# Mutational analysis of a nanobody designed against a Campylobacterales beta-lactamase

Target sequence, annotated as a beta-lactamase and possibly one domain of it: MLSEAIAFYNQNEFAKALPIFQKLANEKNSEAQFYLGMMYENGEGVFCNIETAKSWYRKASRGRNPDADFRLQSIDQKTNCRC

Starting sequence of the binder, a 126-residue nanobody: QVQLVESGGGSVQAGGSLRLSCAASGNTSSIKAWGWFRQAPGKEREGVAALFLVLGSTYYADSVKGRFTVSLDNAKNTVYLQMNSLKPEDTALYYCAASTLRYVPLYSLESDMDYWGQGTQVTVSA

Folding the sequences together gives this model.
């Protein structure tokens, strides 16, 4: 399920990726939480919401996802979201 | 269908600077991320820097933060690695890489690159 959602995400099929990432993120999958964070940061399949993105990134970081740590460090420096 | 060619390698004394270039040709509009990697003698290849176009952000390995800078000239389809304050431990074969993924996870940064250059040697003398 996770690899399928990542494939949809990379093909810009956000409507197909979102429900899978949401399900896995609610089940505390840290990688899915990270991808869901990116979708909110960039408005991919959802309306952009920086605070929601940070919330998901923090959850992913608690699961020791290094990409979430990278994004949390960077997101304060780059706020290009137009929500 | 993307070809990458590195240049700018050479020998320099510690404290010196070099700028590496990586020119892309072919289907360059498909590139969404760039990476710089290096392999020192007797060591595994490691990621040095990455430029993520969709996110608009850059990643640097801790060992090079503040000394190395990655940049892109979109008009020339060329990514650069500016290497300042070079140390002998920076001696390595440096590779350029590119990916079509919207994001390349750090844990799989190397394995998820789609295209690779042949490498350019950087040698830093004490």
């Amino acid at each position: 399920m996770l690899s399928e959602a990542i494939a949809f995400y990379n093909q810009n099929e956000f409507a197909k990726a979102l429900p899978i990432f949401q399900k896995l993120a609610n089940e505390k999958n840290s990688e899915a939480q990270f991808y869901l964070g990116m979708m909110y940061e960039n408005g991919e399949g959802v309306f952009c919401n920086i605070e929601t993105a940070k919330s998901w990134y923090r959850k992913a970081s608690r699961g020791r996802n290094p990409d979430a740590d990278f994004r949390l460090q960077s997101i304060d420096q780059k706020t290009n979201c137009r929500c | 269908q993307v070809q990458l060619v590195e240049s700018g390698g050479g020998s320099v004394q510690a404290g010196g600077s070099l700028r590496l270039s990586c020119a892309a040709s072919g289907n360059t509009s498909s590139i969404k991320a760039w990476g710089w990697f290096r392999q020192a003698p007797g060591k595994e290849r490691e990621g040095v820097a990455a430029l993520f176009l969709v996110l608009g952000s850059t990643y640097y390995a801790d060992s090079v933060k503040g000394r190395f800078t990655v940049s892109l000239d979109n008009a020339k389809n060329t990514v650069y690695l500016q290497m300042n304050s070079l140390k002998p431990e920076d001696t390595a074969l440096y590779y350029c890489a590119a990916s079509t993924l919207r994001y390349v996870p750090l844990y799989s940064l190397e394995s998820d690159m789609d295209y690779w250059g042949q490498g350019t040697q950087v040698t830093v003398s004490a």

The site was mostly helical. It included a nonpolar surface formed by the target's Phe34, Met38 and Phe70, the charged Asp67 and Arg71, and a patch comprising Tyr9, Asn10, Asn12, Phe14 and Glu44. The nanobody engaged it through its CDR2 and CDR3 loops. Residues are numbered sequentially along each chain, without an antibody numbering scheme.

All structures were predicted, and every binding outcome was computed from them rather than measured. Each variant was built on, and compared with, the best design so far, termed the template.

## V54S

The binder's Val54, in CDR2, only grazed the target's Asn42 and Glu44. For the V54S variant, predicted binding was far weaker. Ser54 formed a backbone hydrogen bond to the target's Arg82, but the binder's Leu55 lost Met38 and its Arg102 lost Asn10. A small polar residue may have supported these neighbouring contacts less well. The mutation was discarded.

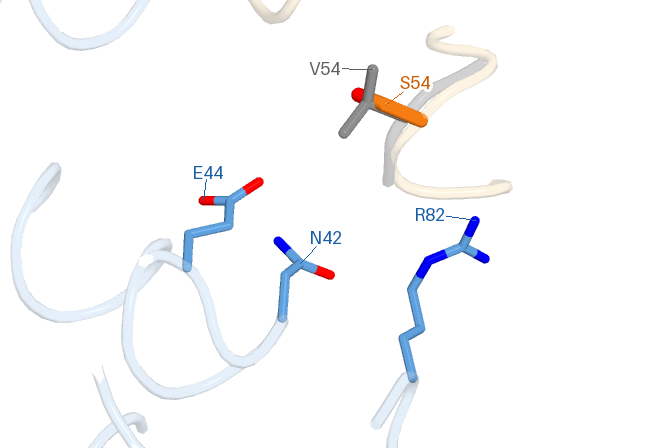
V54S beside the target's Asn42, Glu44 and Arg82, with the old side chain in gray, the new one in orange and target residues in blue. In every panel, a dashed line is a polar contact in that particular model; a bond that most other predictions lack is treated as absent in the text.

## S57A and Y103V

Ser57 in CDR2 hydrogen-bonded to the target's Arg71, while Tyr103 in CDR3 packed against Phe34, Met38 and Asp67 and hydrogen-bonded to Asp67. Here S57A and Y103V together lowered predicted binding sharply. The variant could not be placed reliably on the target and was dropped. Both hydroxyls and an aromatic ring had gone at once, so the loss could not be assigned to either mutation.

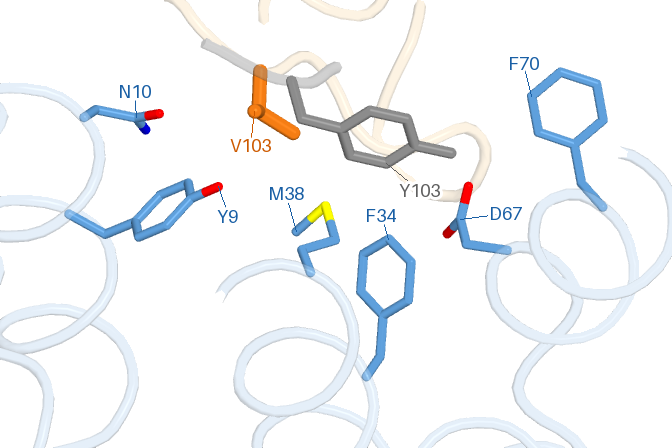
Y103V with the target's Phe34, Met38, Asp67 and Phe70.

## V54I and E110V

Val54 lay at the fringe of the target's Asn42 and Glu44, and Glu110 in CDR3 had no persistent target contact. The computed verdict on V54I with E110V was improved binding, and both entered the template. Ile54 touched the same residues just as lightly, and Val110 likewise made no lasting contact. The contacts thus did not explain the gain, and neither mutation could be credited alone.

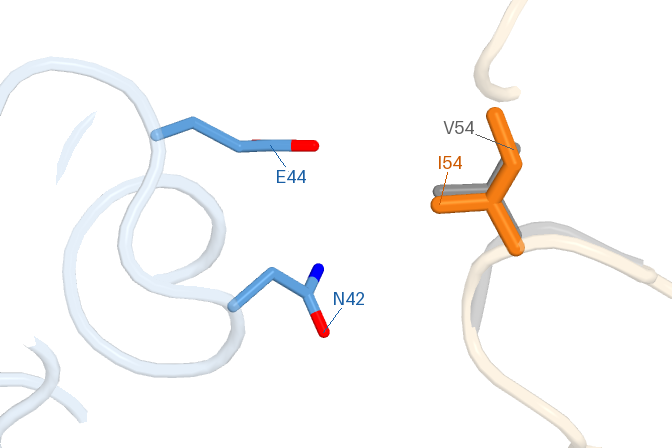
V54I near the target's Asn42 and Glu44.

## Y103T

This mutation altered only the binder's Tyr103, which rested on the target's Phe34 and Met38 and hydrogen-bonded to Asp67. In short, Y103T was predicted to bind much worse. No dependable binding arrangement emerged, and the template kept tyrosine. Threonine has a hydroxyl, but it was probably too short to reach Asp67 or to cover the nonpolar surface as the ring had.

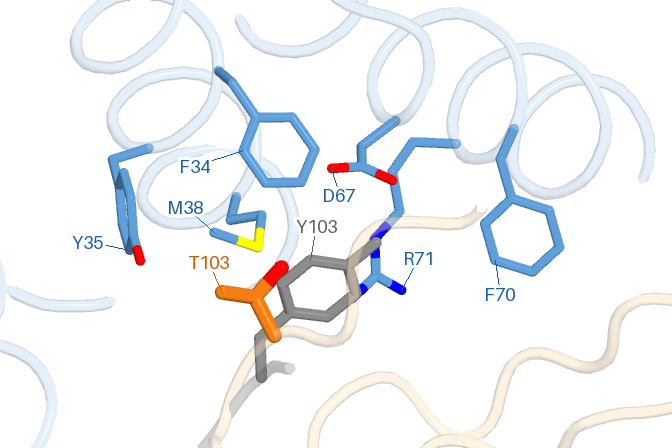
Y103T among the target's Phe34, Tyr35, Met38, Asp67 and Phe70.

## A33V

Ala33 in CDR1 had no sustained contact with the target. In terms of predicted binding, A33V made the binder superior to the template, and it was carried forward. Val33 did not engage the target either. Its extra bulk may have steadied the binding loops from within the nanobody, although the contacts offered no evidence for this.

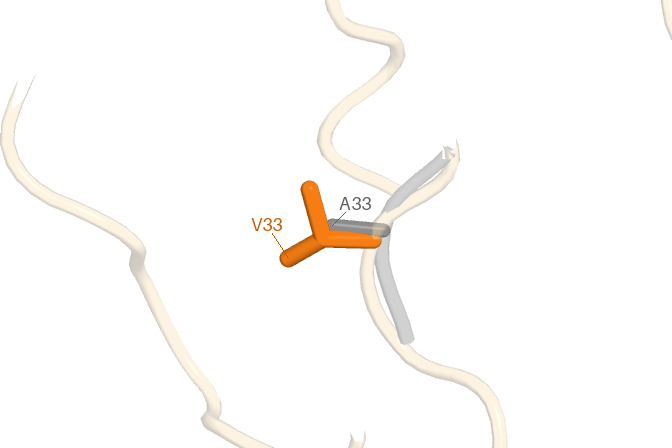
A33V, with no target residue near enough to be drawn.

## Y103N

The binder's Tyr103, which spanned the target's Phe34, Met38 and Asp67, was next changed to asparagine. The expected effect of Y103N was that binding became far weaker. Asn103 retained packing on Met38 alone, losing Phe34 and the hydrogen bond to Asp67. As with threonine, a short polar side chain apparently could not replace the ring's reach and surface area. Tyrosine was retained.

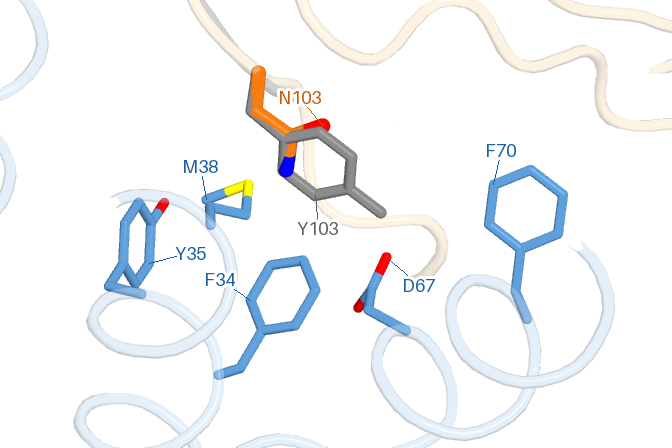
Y103N facing the target's Phe34, Met38 and Asp67.

## L101R and Y103F

In CDR3, Leu101 packed on the target's Asn10, and Tyr103 supplied both ring packing and a hydrogen bond to Asp67. For the L101R and Y103F variant, the modelled interface was much poorer, and neither mutation was kept. Arg101 still packed on Asn10, Phe103 preserved the ring's contacts, and the binder's Leu106 gained packing on Phe70. The missing hydrogen bond to Asp67 was a plausible cause, but the new charge at position 101 could also have contributed.

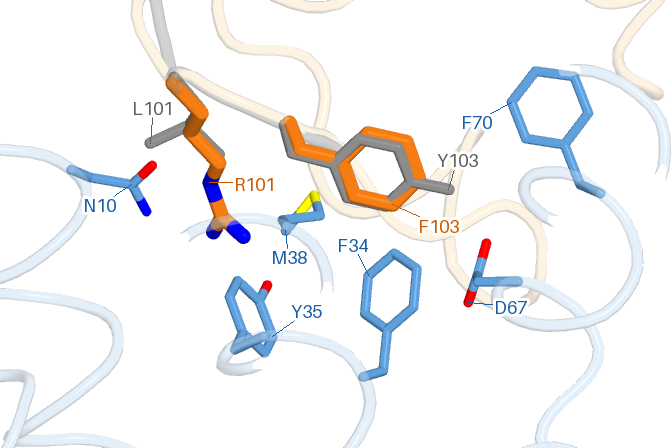
Y103F and L101R with the target's Asn10, Phe34, Met38 and Asp67.

## L55D

Leu55 in CDR2 lay against the target's Met38 and Arg71. Here L55D greatly lowered predicted binding and was rejected. Asp55 formed a salt bridge with Arg71 and packed on Arg82, and the binder's Leu106 picked up Phe70. However, the carboxylate sat close to the target's Glu41, and the Met38 contact was gone. Charge repulsion and lost nonpolar packing probably outweighed the salt bridge.

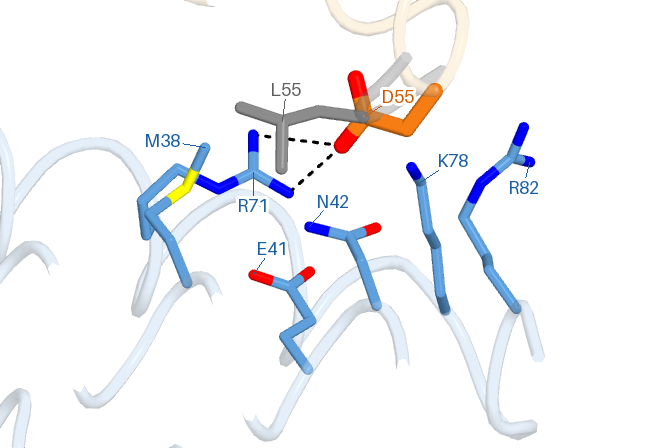
L55D amid the target's Met38, Glu41, Arg71 and Arg82.

## L55N

The same leucine, packed on the target's Met38 and Arg71, was replaced by a neutral amide. The computed verdict on L55N was reduced binding, though less severely than with aspartate. Asn55 merely brushed Glu41, Asn42, Arg71 and Arg82, while the binder's Leu106 again gained Phe70. Avoiding the negative charge seemed to limit the damage without restoring the packing on Met38. Leucine stayed in the template.

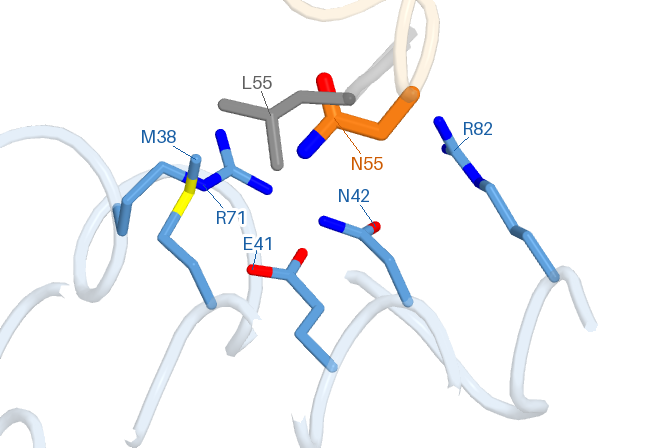
L55N with the target's Met38, Glu41, Asn42, Arg71 and Arg82.

## L101I

The binder's Leu101, which packed on the target's Asn10, was exchanged for its isomer. Put briefly, L101I was expected to bind far worse, and it was not adopted. Ile101 made only marginal contact with Asn10, although the binder's Leu106 gained Phe70. Branching next to the backbone may have suited this part of CDR3 poorly, but the small contact change did not fully explain so large a loss.

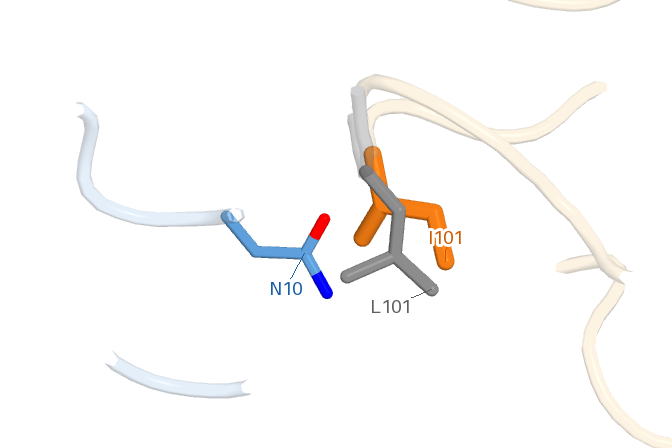
L101I next to the target's Asn10.

## R102T and P105H

Arg102 in CDR3 packed on the target's Tyr9, Asn10 and Phe14, hydrogen-bonded to Asn12 and, through its backbone, to Asn10, and formed a salt bridge with Glu44. Pro105 lightly touched Glu31, Tyr35 and Asp67. In terms of predicted binding, R102T with P105H left the binder far inferior to the template. Its position on the target was uncertain, and both mutations were discarded. Threonine lacks arginine's length and charge, but the effect of losing these could not be separated from that of replacing the proline.

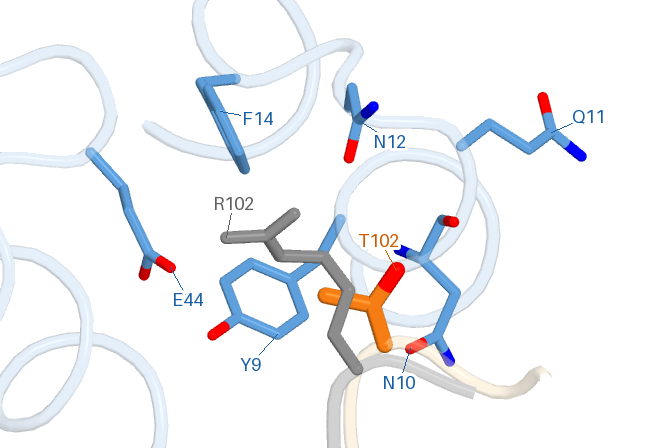
R102T, with the variant overlaid on the earlier design's pose, near the target's Tyr9, Asn10, Asn12, Phe14 and Glu44.

## Y103F and L106N

The binder's Tyr103 and Leu106 both packed on the target's Asp67 and hydrogen-bonded to it, through the side chain and backbone respectively. Tyr103 also covered Phe34 and Met38. The expected effect of Y103F with L106N was much weaker binding. No reliable complex was obtained, and the template was unchanged. Disturbing both partners of Asp67 may have unseated CDR3, though the share of each mutation remained unknown.

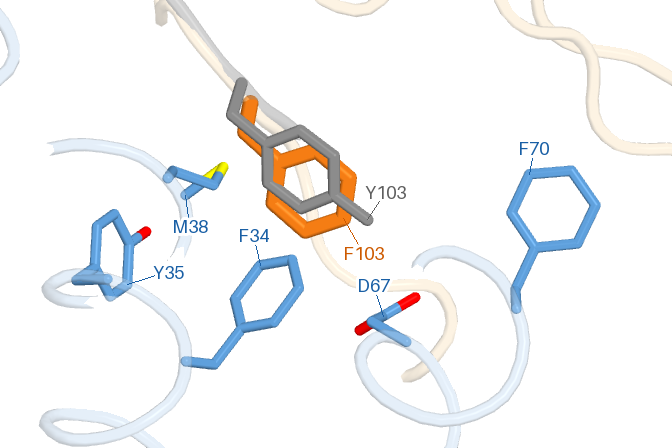
Y103F with the target's Phe34, Tyr35, Met38, Asp67 and Phe70.

## Y107R

Tyr107 in CDR3 hydrogen-bonded to the target's Glu31. For the Y107R variant, predicted binding was stronger, and it became the template. Arg107 gave up Glu31, instead hydrogen-bonding to the backbone of the target's Arg64 and packing on Pro66. The long, flexible side chain presumably gained by reaching a backbone carbonyl while laying its aliphatic portion against the proline ring.

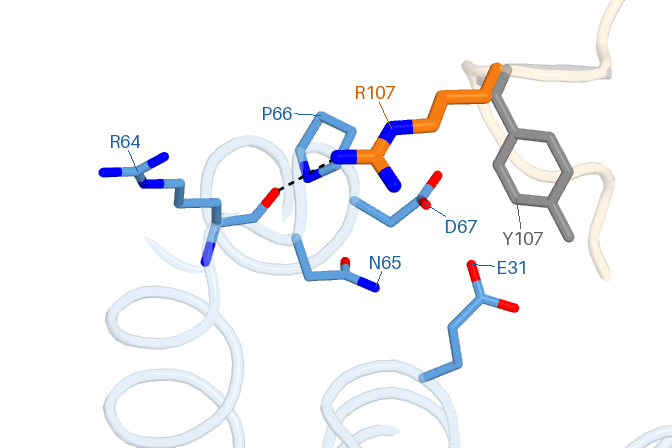
Y107R with the target's Glu31, Arg64 and Pro66.

## R102K

The binder's Arg102 linked the target's Tyr9, Asn10, Asn12 and Phe14 and paired with Glu44. Here R102K lowered predicted binding substantially and was set aside. Lys102 kept the salt bridge, the hydrogen bonds and the packing on Tyr9 and Asn10, but lost Phe14. Positive charge alone therefore seemed insufficient; arginine's flat guanidinium group probably fitted this aromatic patch better than lysine's compact amine.

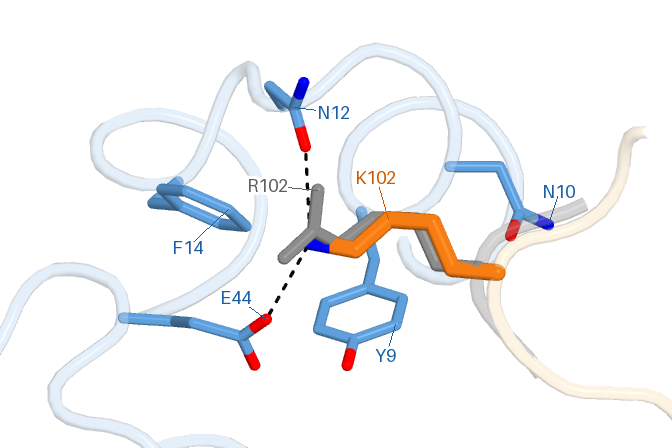
R102K against the target's Tyr9, Asn10, Asn12, Phe14 and Glu44.

## P105N

In this template, the binder's Pro105 only skimmed the target's Tyr35 and Asp67. The computed verdict on P105N was greatly reduced binding, so proline was kept. Asn105 nevertheless added a hydrogen bond to Glu31 and packed on Asp67. Since the new contacts did not account for the loss, proline's value may have lain in restraining the CDR3 backbone between Tyr103 and Leu106.

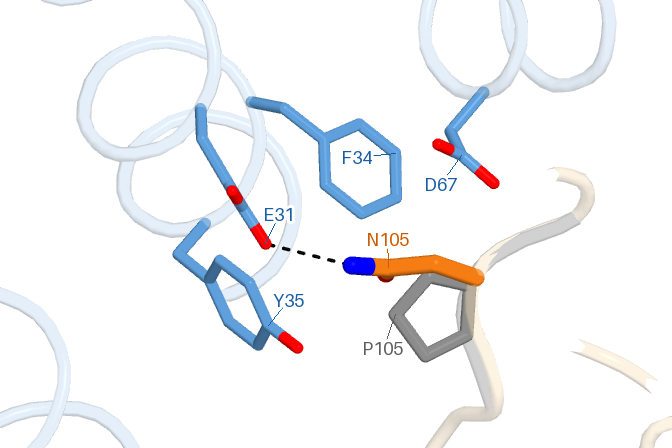
P105N near the target's Glu31, Tyr35 and Asp67.

## P105Y

Pro105, at the margin of the target's Tyr35 and Asp67, was then replaced by a large aromatic residue. In brief, P105Y was predicted to bind much worse and was discarded. The binder shifted on the target, and Tyr105 found no stable partner. Leu106 lost its packing on Asp67, and Arg107 lost both Arg64 and Pro66. This again suggested a role for proline in shaping the loop, with tyrosine's bulk a possible further burden.

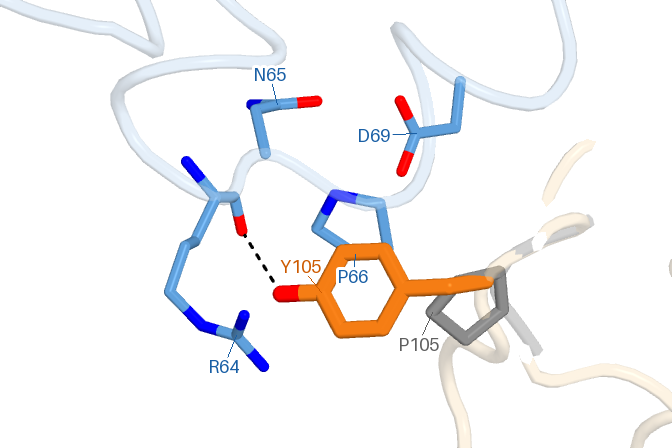
P105Y, with the old binder overlaid on the new pose, near the target's Arg64, Asn65, Pro66 and Asp69.

## I54Y

The binder's Ile54 made only glancing contact with the target's Asn42 and Glu44. In terms of modelled binding, I54Y made the binder inferior to the template, and isoleucine remained. Tyr54 packed on both residues and hydrogen-bonded to Glu44, and the binder's Tyr103 gained Phe70. Meanwhile Arg102 acquired a hydrogen bond to the backbone of Tyr9 but lost its contacts with Asn10. Serine at position 54 had also cost those contacts, suggesting that this residue mattered through its effect on Arg102.

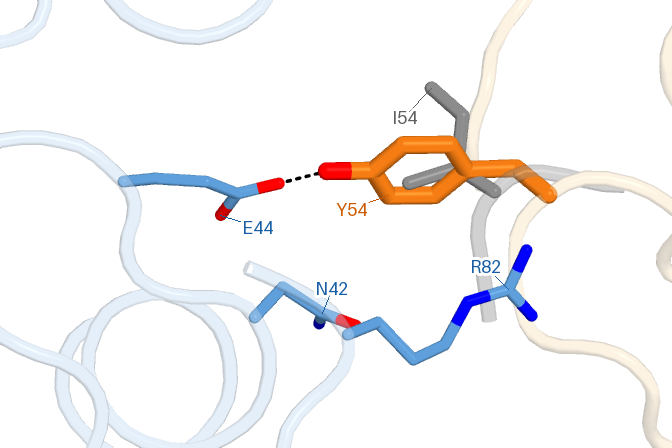
I54Y beside the target's Asn42, Glu44 and Arg82.

## L106Y

The binder's Leu106 now packed on the target's Asp67 and Phe70 and made a backbone hydrogen bond to Asp67. The expected effect of L106Y was that binding became weaker. Tyr106 kept the backbone bond but neither packing contact, and the adjacent Arg107 lost its bond to Arg64. The larger, rigid ring probably could not settle where leucine had, and the mutation was not retained.

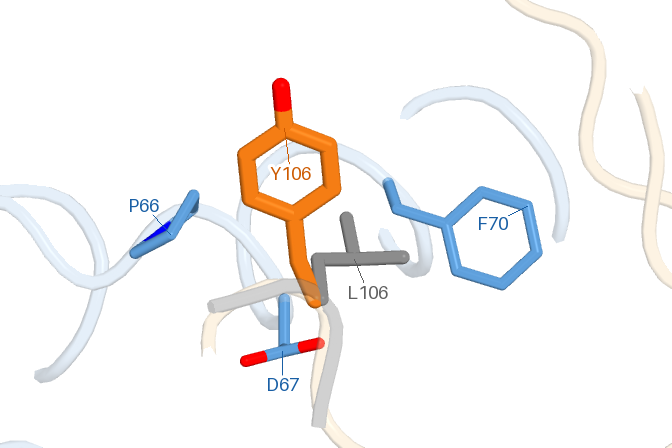
L106Y with the target's Pro66, Asp67 and Phe70.

## L55V

The binder's Leu55, packed on the target's Met38 and Arg71, was shortened to valine. For the L55V variant, predicted binding was about the same, and the template kept leucine. Val55 preserved both contacts. Set beside the aspartate and asparagine variants, this suggested that nonpolar character mattered more here than exact length.

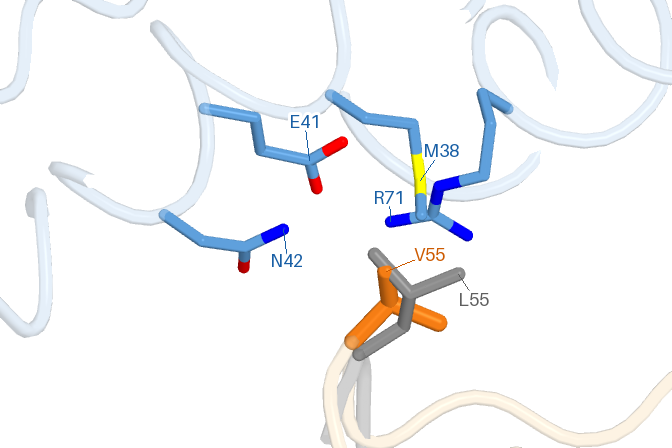
L55V with the target's Met38, Glu41, Asn42 and Arg71.

## The final design

The best design carried A33V, V54I, Y107R and E110V. Its interface was modelled with confidence, and it was predicted to bind far better than the starting nanobody.

Final sequence: QVQLVESGGGSVQAGGSLRLSCAASGNTSSIKVWGWFRQAPGKEREGVAALFLILGSTYYADSVKGRFTVSLDNAKNTVYLQMNSLKPEDTALYYCAASTLRYVPLRSLVSDMDYWGQGTQVTVSA

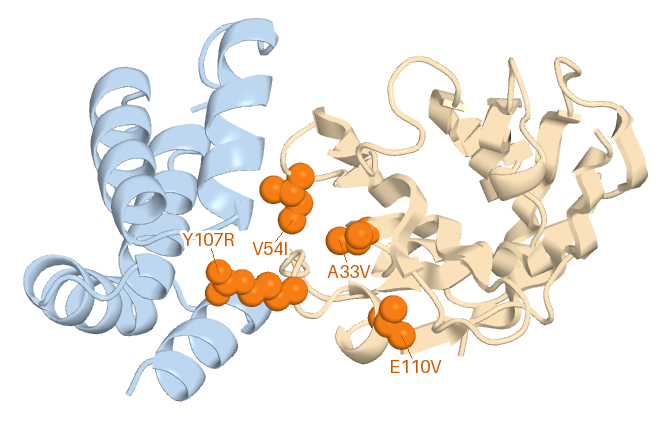
The final complex, with the target in pale blue, the binder in pale orange and side chains that differ from the start as orange spheres.

## What the target wants from a binder

The predictions favored an interface carried by CDR3. Arginine at binder position 102 suited the target's Tyr9, Phe14 and Glu44 patch, where even lysine fell short. Tyrosine at 103 covered Phe34 and Met38 while bonding to Asp67; short side chains did poorly, as did phenylalanine, although it was tested only alongside other mutations. Leucine was preferred at 101 against Asn10 and at 106 against Asp67 and Phe70, proline at 105, and arginine at 107 for the Arg64 backbone and Pro66.

In CDR2, the predictions favored leucine or valine at 55 against Met38 and Arg71, and a medium aliphatic residue at 54. Phe52 and Tyr59 packed on Phe70 and Ser57 bonded to Arg71, but none was tested individually. Outside the contact surface, Val33 was favorable, whereas Val110 was assessed only together with Ile54.

The predictions argued against polar residues at 55, especially an acid near the target's Glu41, against tyrosine at 54 or 106, and against replacing Pro105. They also discouraged trading established packing or loop shape for a new hydrogen bond or salt bridge, since several variants gained such a bond and still had weaker computed binding.